# Reshaping a nanobody against a SUMO protein

The target was the small ubiquitin-related modifier (SUMO) from *Plectus sambesii*.

Target sequence: MSQSSEEVDKKPLKAINTDGPPSESKEDKSLTLKVKDQNGVELTFRYKKTATLHKLFDYYCEQMNFSAALVRFIYDGVHILAKQTPEELNLKDGDVIEVFARQDGGGRHYY

Starting nanobody, numbered sequentially along the chain: QVQLQESGGGLVQPGGSLRLSCAASGTNLGKGNFGWYRQAPGKERELVASILNADIEAYAESVEGRFTISRDNVKNTLYLQMNSLKPEDTAMYYCRDGESGSWGQGTQVTVSS

The two are predicted to dock like this:
Amino acid sequence: MSQSSEEVDKKPLKAINTDGPPSESKEDKSLTLKVKDQNGVELTFRYKKTATLHKLFDYYCEQMNFSAALVRFIYDGVHILAKQTPEELNLKDGDVIEVFARQDGGGRHYY
Amino acid sequence: QVQLQESGGGLVQPGGSLRLSCAASGTNLGKGNFGWYRQAPGKERELVASILNADIEAYAESVEGRFTISRDNVKNTLYLQMNSLKPEDTAMYYCRDGESGSWGQGTQVTVSS
């Protein structure tokens, strides 16, 4: 209890909450994610870190007229699932999710 | 019956700002997704911004960082704050109710070069 100085409390850990950045409550709980398809069409989402990606997947598919069953969402080369969250995947502000449609069957060589 | 009425368009210089409004009736802006779309002459209508729920927004790449979507549940009105406007933002802007698929009549935004 003798170390209750506010200046000491300000520096005990690298905890994010101690610095109080602008819009701290909203920015601490949300991040910006970019979603691109194979044609380079991009949407930017402001997305809650603890929400599952279901809404992102569903909305993106609706806007692009994709069947959700016929696309894959990829982050850093890894297939991600709608039940996962940005926090669970350790997504960072500005990260990019790529969308690959299954209409071409995949695996064929380009020429 | 869902009715959507856009307003707030006009002529503005590059770098200027406008705020569009979409007054809604027959639908609850507090629920579901609602969005702004735009169509320039000779082009397809494209998504500008959507609000999916209280915590999730989506933006086209071309407007990200410059446009902000919001809503006022008391007035049942959707807004689009448009900053740093460019000539390429010139288009007819439409409000859309994602649940019903209804469109407003549109409001013209013209950014002079």

All structures and binding effects described here were predicted by a computer model rather than measured.

## 1. L52H

The first variant replaced L52, in the binder's CDR2 loop, with histidine. The leucine had rested against target F45 and Y59. Predicted binding was sharply reduced, and the starting design remained the reference. The model could not place the variant reliably, perhaps because a polar ring suited those aromatic residues poorly in this version of the loop.

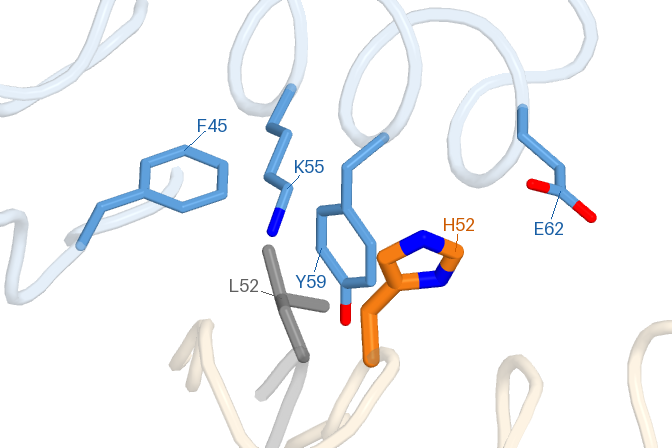
L52H near target F45, K55, Y59 and E62, with the old side chain gray, the new one orange and target residues blue. Each close-up shows one of several predicted models, with close polar atoms joined by dashes; the description keeps to bonds found in a majority of the models.

## 2. L52I, I56E and G98A

In CDR2, L52 touched target F45 and Y59, and I56 touched target Y47 and K55. G98, in CDR3, had no lasting contact. With all three replaced, the nanobody was far less likely to bind, by the model. No dependable complex emerged. Putting charged glutamate in a hydrophobic position was a plausible cause, though the three effects could not be separated.

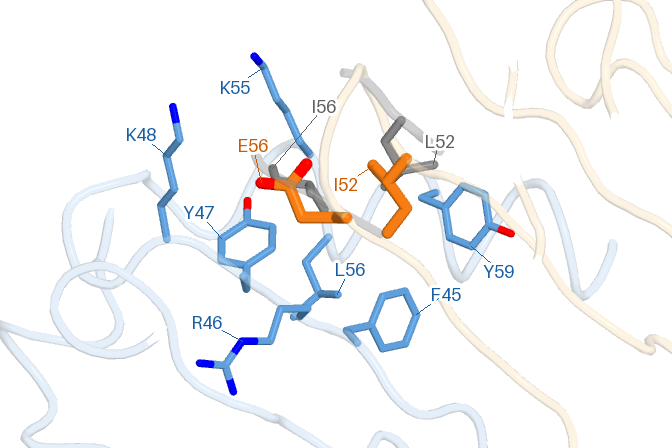
I56E and L52I, with target F45, Y47, K55 and Y59 among the residues drawn.

## 3. I56M

Methionine alone replaced binder I56, which lay against target Y47 and K55. The modelled interaction got stronger, and this variant became the reference.

M56 reached F45 and Y47 on the target's strand and Y59 on its helix. Nearby, binder D55 gained a backbone hydrogen bond to target K48, while binder E61 lost one to target E42. Methionine is long, unbranched and flexible, which probably let it settle among the three aromatic rings.

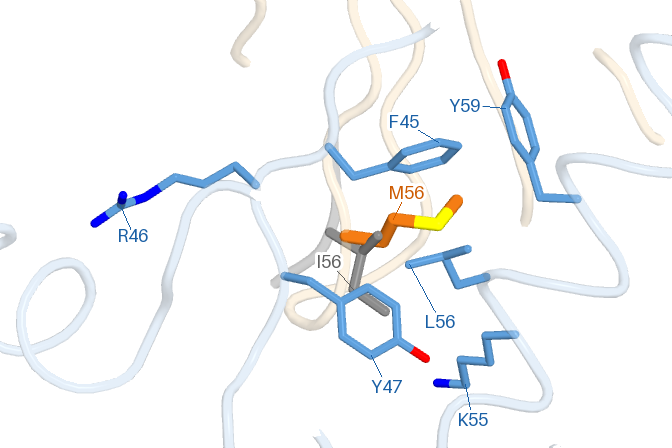
I56M among target F45, R46, Y47, K55, L56 and Y59.

## 4. D55N and A58S

This variant altered two CDR2 residues. D55 formed a salt bridge with target K55 as well as its backbone bond to K48, and A58 sat against target F45 and Y59. The pair was expected to hurt considerably, and the model found no convincing arrangement. Asparagine removed the charge needed for the salt bridge, and serine brought a hydroxyl to a nonpolar contact. Either could have been responsible.

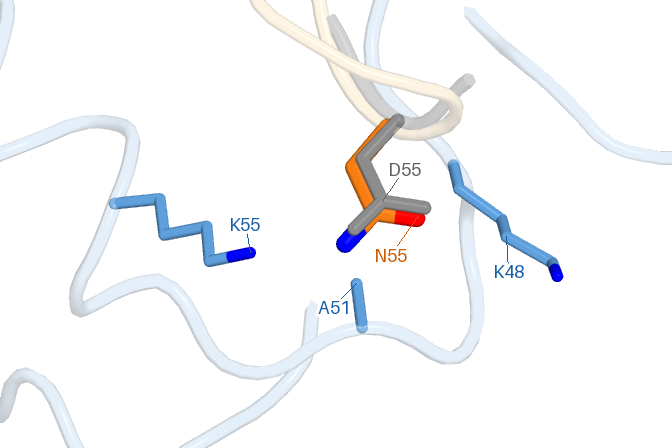
D55N beside target K48, A51 and K55.

## 5. E57D and Y59I

Binder E57 and Y59, both in CDR2, were hydrogen-bonded backbone to backbone with target R46 and T44, respectively. Changing them to aspartate and isoleucine made the modelled interaction weaker.

Both backbone bonds survived. D57 even added a salt bridge to target R46, and I59 leaned on target T44, while neighbouring contacts were reshuffled. These changes did not readily explain the decline.

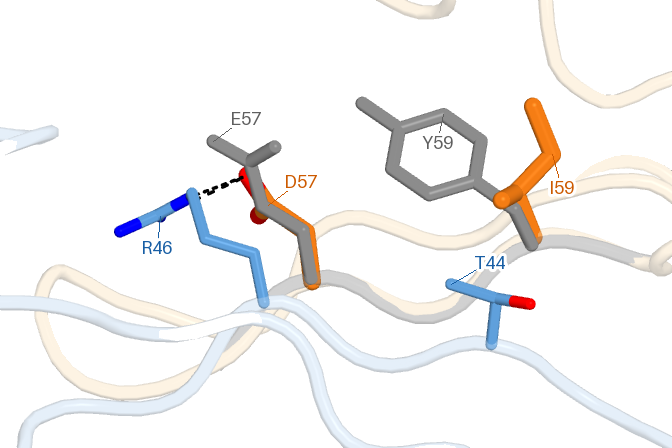
E57D and Y59I opposite target T44 and R46.

## 6. D55L and Y59L

Leucine replaced both binder D55, the charged partner of target K55, and binder Y59, the backbone partner of target T44. The result was expected to be a much weaker binder.

The backbone bonds held and L55 touched target Y47 and K55, but the salt bridge was gone and the nanobody shifted. As in variant 4, this suggested a role for negative charge at position 55, although a second replacement again clouded the comparison.

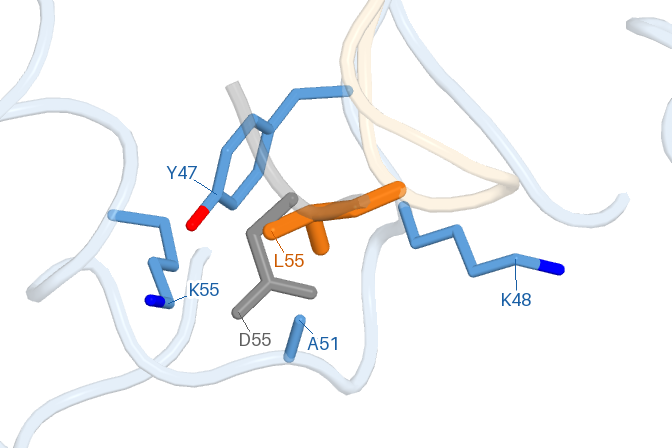
D55L with target Y47, K48, A51 and K55.

## 7. M56P

Proline took the place of binder M56, which contacted target F45, Y47 and Y59. Predicted binding fell steeply, leaving no trustworthy structure to inspect. Proline lacks methionine's reach and restricts the backbone, so it may have both emptied the aromatic site and disturbed the hydrogen bonds on either side.

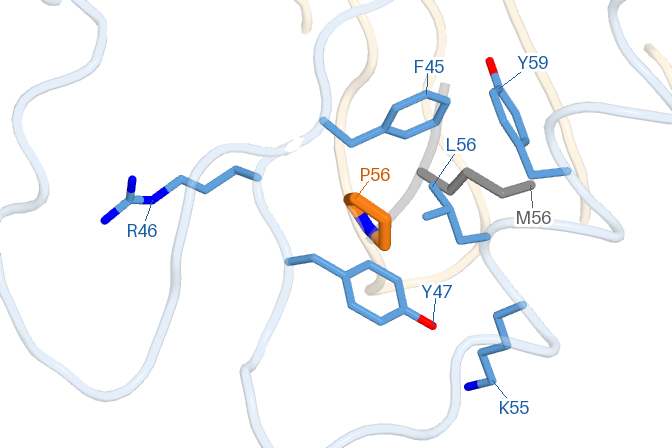
M56P with nearby target residues, including F45, Y47 and Y59.

## 8. A58Y

Binder A58, whose methyl group met target F45 and Y59, became tyrosine. By the model, binding was much less likely.

The new ring touched target L43 and F45 but not target Y59. The nanobody moved, and its framework residue L47 lost contact with target L43. The likely reason was crowding, with too little room for a ring where the alanine had been.

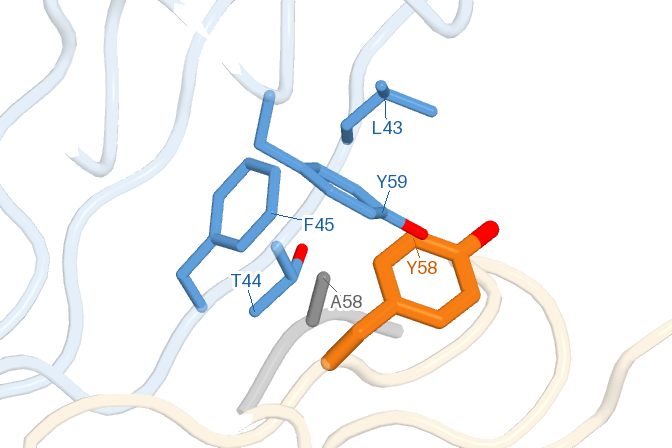
A58Y against target L43, T44, F45 and Y59.

## 9. A58Y and Y59G

Here the same tyrosine was combined with glycine at binder position 59. In the reference, A58 touched target F45 and Y59, while binder Y59 paired with the backbone of target T44. The modelled interaction became far weaker, with no well-defined binding position. Removing the adjacent side chain did not rescue the tyrosine, and glycine may also have loosened the paired backbone.

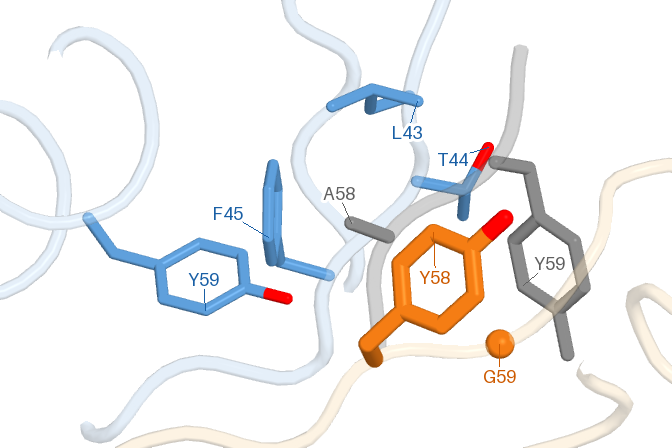
Binder A58Y and Y59G near target L43, T44, F45 and Y59.

## 10. L52V and A58W

Valine replaced binder L52, which by now rested on target K55, and tryptophan replaced A58 beside target F45 and Y59. Together they were expected to hurt badly, and the model could not settle on a complex. An oversized residue at 58 would fit the tyrosine results, though valine may have contributed.

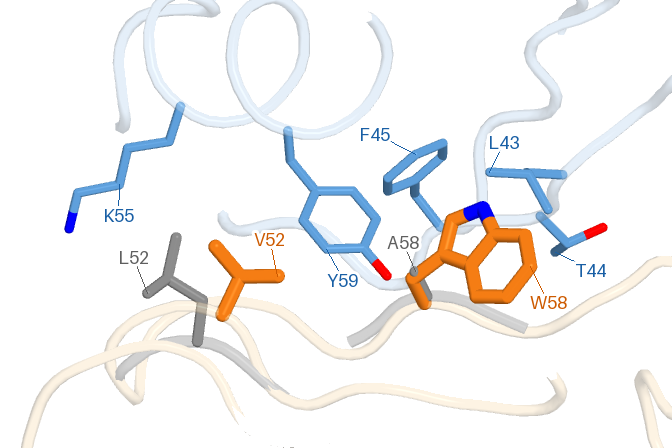
A58W and L52V, with the variant laid onto the earlier design's pose, near target L43, T44, F45, K55 and Y59.

## 11. L52H and N53G

Histidine at binder position 52 was paired with glycine at 53. L52 had lain against target K55, which N53 only grazed. Predicted binding improved, and both replacements joined M56 in the reference.

H52 contacted target Y59, and M56 extended its contacts to target K55 and L56, although binder Y37 lost a hydrogen bond to target Q63. Histidine had fared poorly in variant 1, so its surroundings evidently mattered. Glycine may have let the loop bend to accommodate the ring, but M56 had also arrived since then, and neither could be given sole credit.

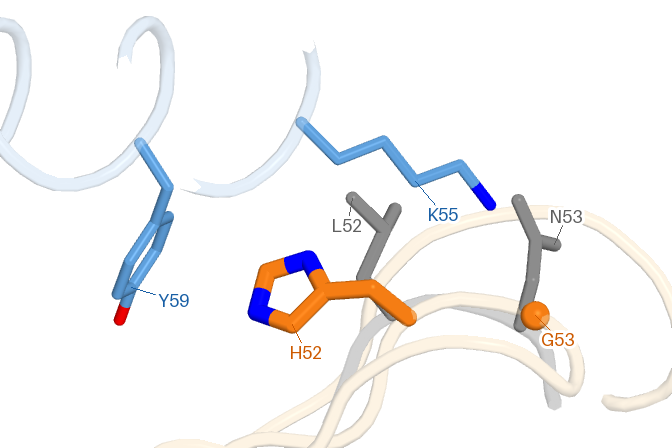
L52H and N53G next to target K55 and Y59.

## 12. K31G

K31, in the binder's CDR1, had no consistent contact with the target and was changed to glycine. Predicted binding was essentially unchanged, so the replacement was not kept. Glycine made no lasting contact either, suggesting that this side chain mattered little to the interface.

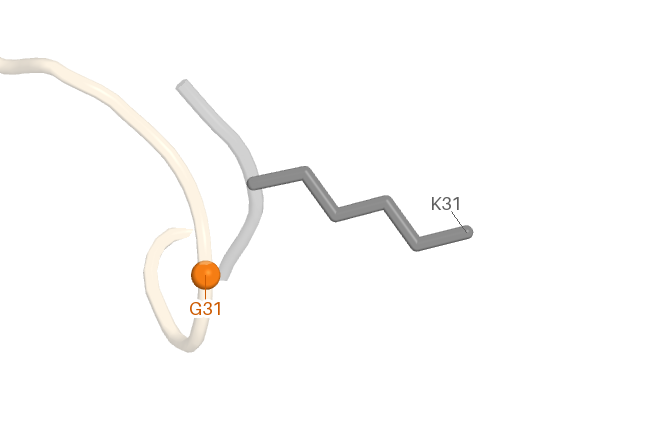
K31G, with no target residue close enough to draw.

## 13. M56Y

Tyrosine replaced binder M56, then nestled among target F45, Y47, K55, L56 and Y59. This variant was expected to be a far weaker binder.

The ring kept most of those partners but missed target L56, and binder D55 no longer leaned on target K48. A rigid, flat side chain probably could not follow the space between strand and helix as methionine did.

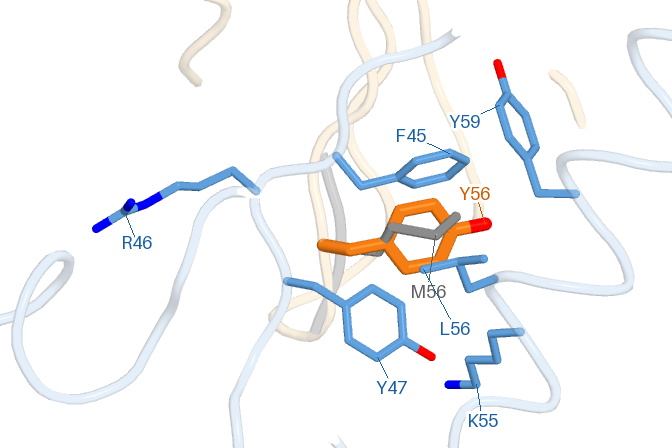
M56Y surrounded by target F45, R46, Y47, K55, L56 and Y59.

## 14. L29V, G30E and G98E

These replacements fell in the binder's CDR1 (L29 and G30) and CDR3 (G98), at positions that did not steadily touch the target. The model rated the variant more likely to bind, and it became the reference.

None of the new residues made steady contact either, so the contacts did not explain the gain. An indirect effect of loop shape or added negative charge was possible.

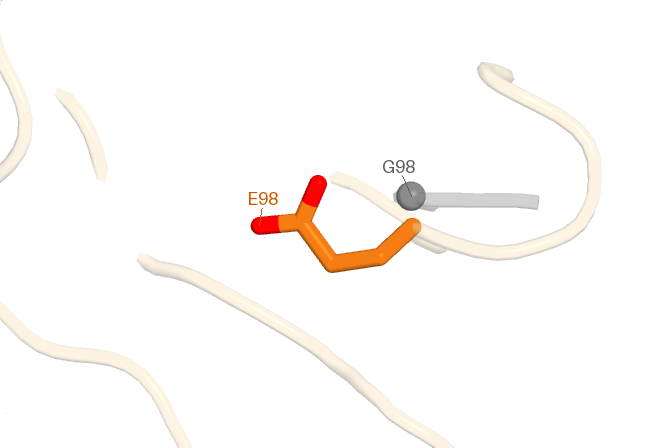
G98E, with no target residue near enough to be shown.

## 15. M56I

Binder position 56 went back to its original isoleucine, giving up the methionine that touched target F45, Y47, K55, L56 and Y59. Predicted binding was greatly reduced, and the nanobody's placement became uncertain. The direction agreed with variant 3: isoleucine had been tolerated in the starting design, but its shorter, branched shape probably filled this site less well.

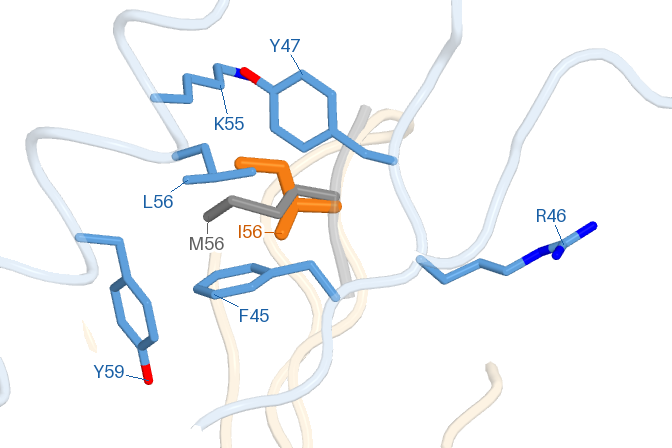
M56I, with the variant laid onto the earlier design's pose, near target F45, Y47, L56 and Y59.

## 16. A58L

Leucine replaced binder A58 at its contact with target F45 and Y59. The modelled interaction got much weaker. L58 touched the same rings, while binder E61 lost its contact with target E42. That modest change hardly accounted for the drop, but alongside the tyrosine and tryptophan variants it suggested that even nonpolar bulk fitted poorly here.

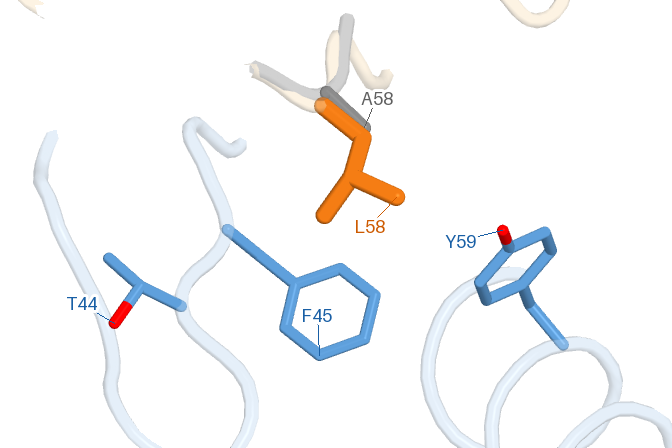
A58L, with the old binder laid onto the new pose, beside target T44, F45 and Y59.

## What the predictions favored

The best design was variant 14, which carried L29V, G30E, L52H, N53G, I56M and G98E. It was expected to be a much stronger binder than the starting nanobody.

Final sequence: QVQLQESGGGLVQPGGSLRLSCAASGTNVEKGNFGWYRQAPGKERELVASIHGADMEAYAESVEGRFTISRDNVKNTLYLQMNSLKPEDTAMYYCRDEESGSWGQGTQVTVSS

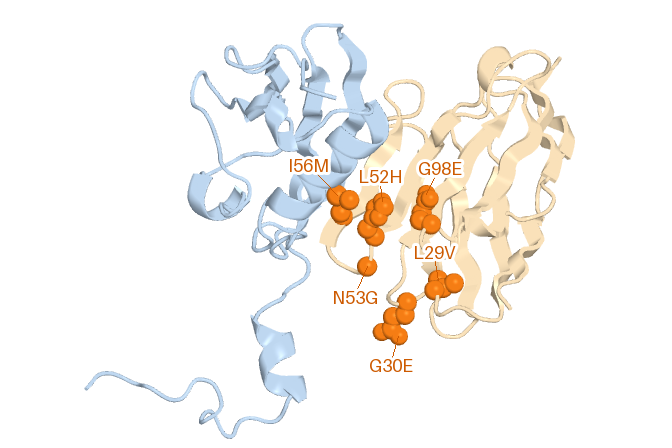
The final complex, with the target pale blue, the binder pale orange and side chains that differ from the start as orange spheres.

The predictions favored a CDR2 running alongside the target's strand, with binder positions 55, 57 and 59 making backbone hydrogen bonds to target K48, R46 and T44. The side chains between them gave the clearest lessons. Position 56 did best with flexible, hydrophobic methionine, bridging target F45 and Y47 on the strand and K55, L56 and Y59 on the helix. Position 58 did best with small, nonpolar alanine.

Target Y59 also had a hydrogen bond with binder S50 and a contact with H52, a histidine favored only in the company of G53 and M56. Keeping binder D55 opposite target K55, along with binder E57 and Y59, was supported too, though only by variants with paired replacements.

By the model, the things to avoid were proline, tyrosine or isoleucine at 56, added bulk at 58 and, less certainly, loss of the negative charge at 55.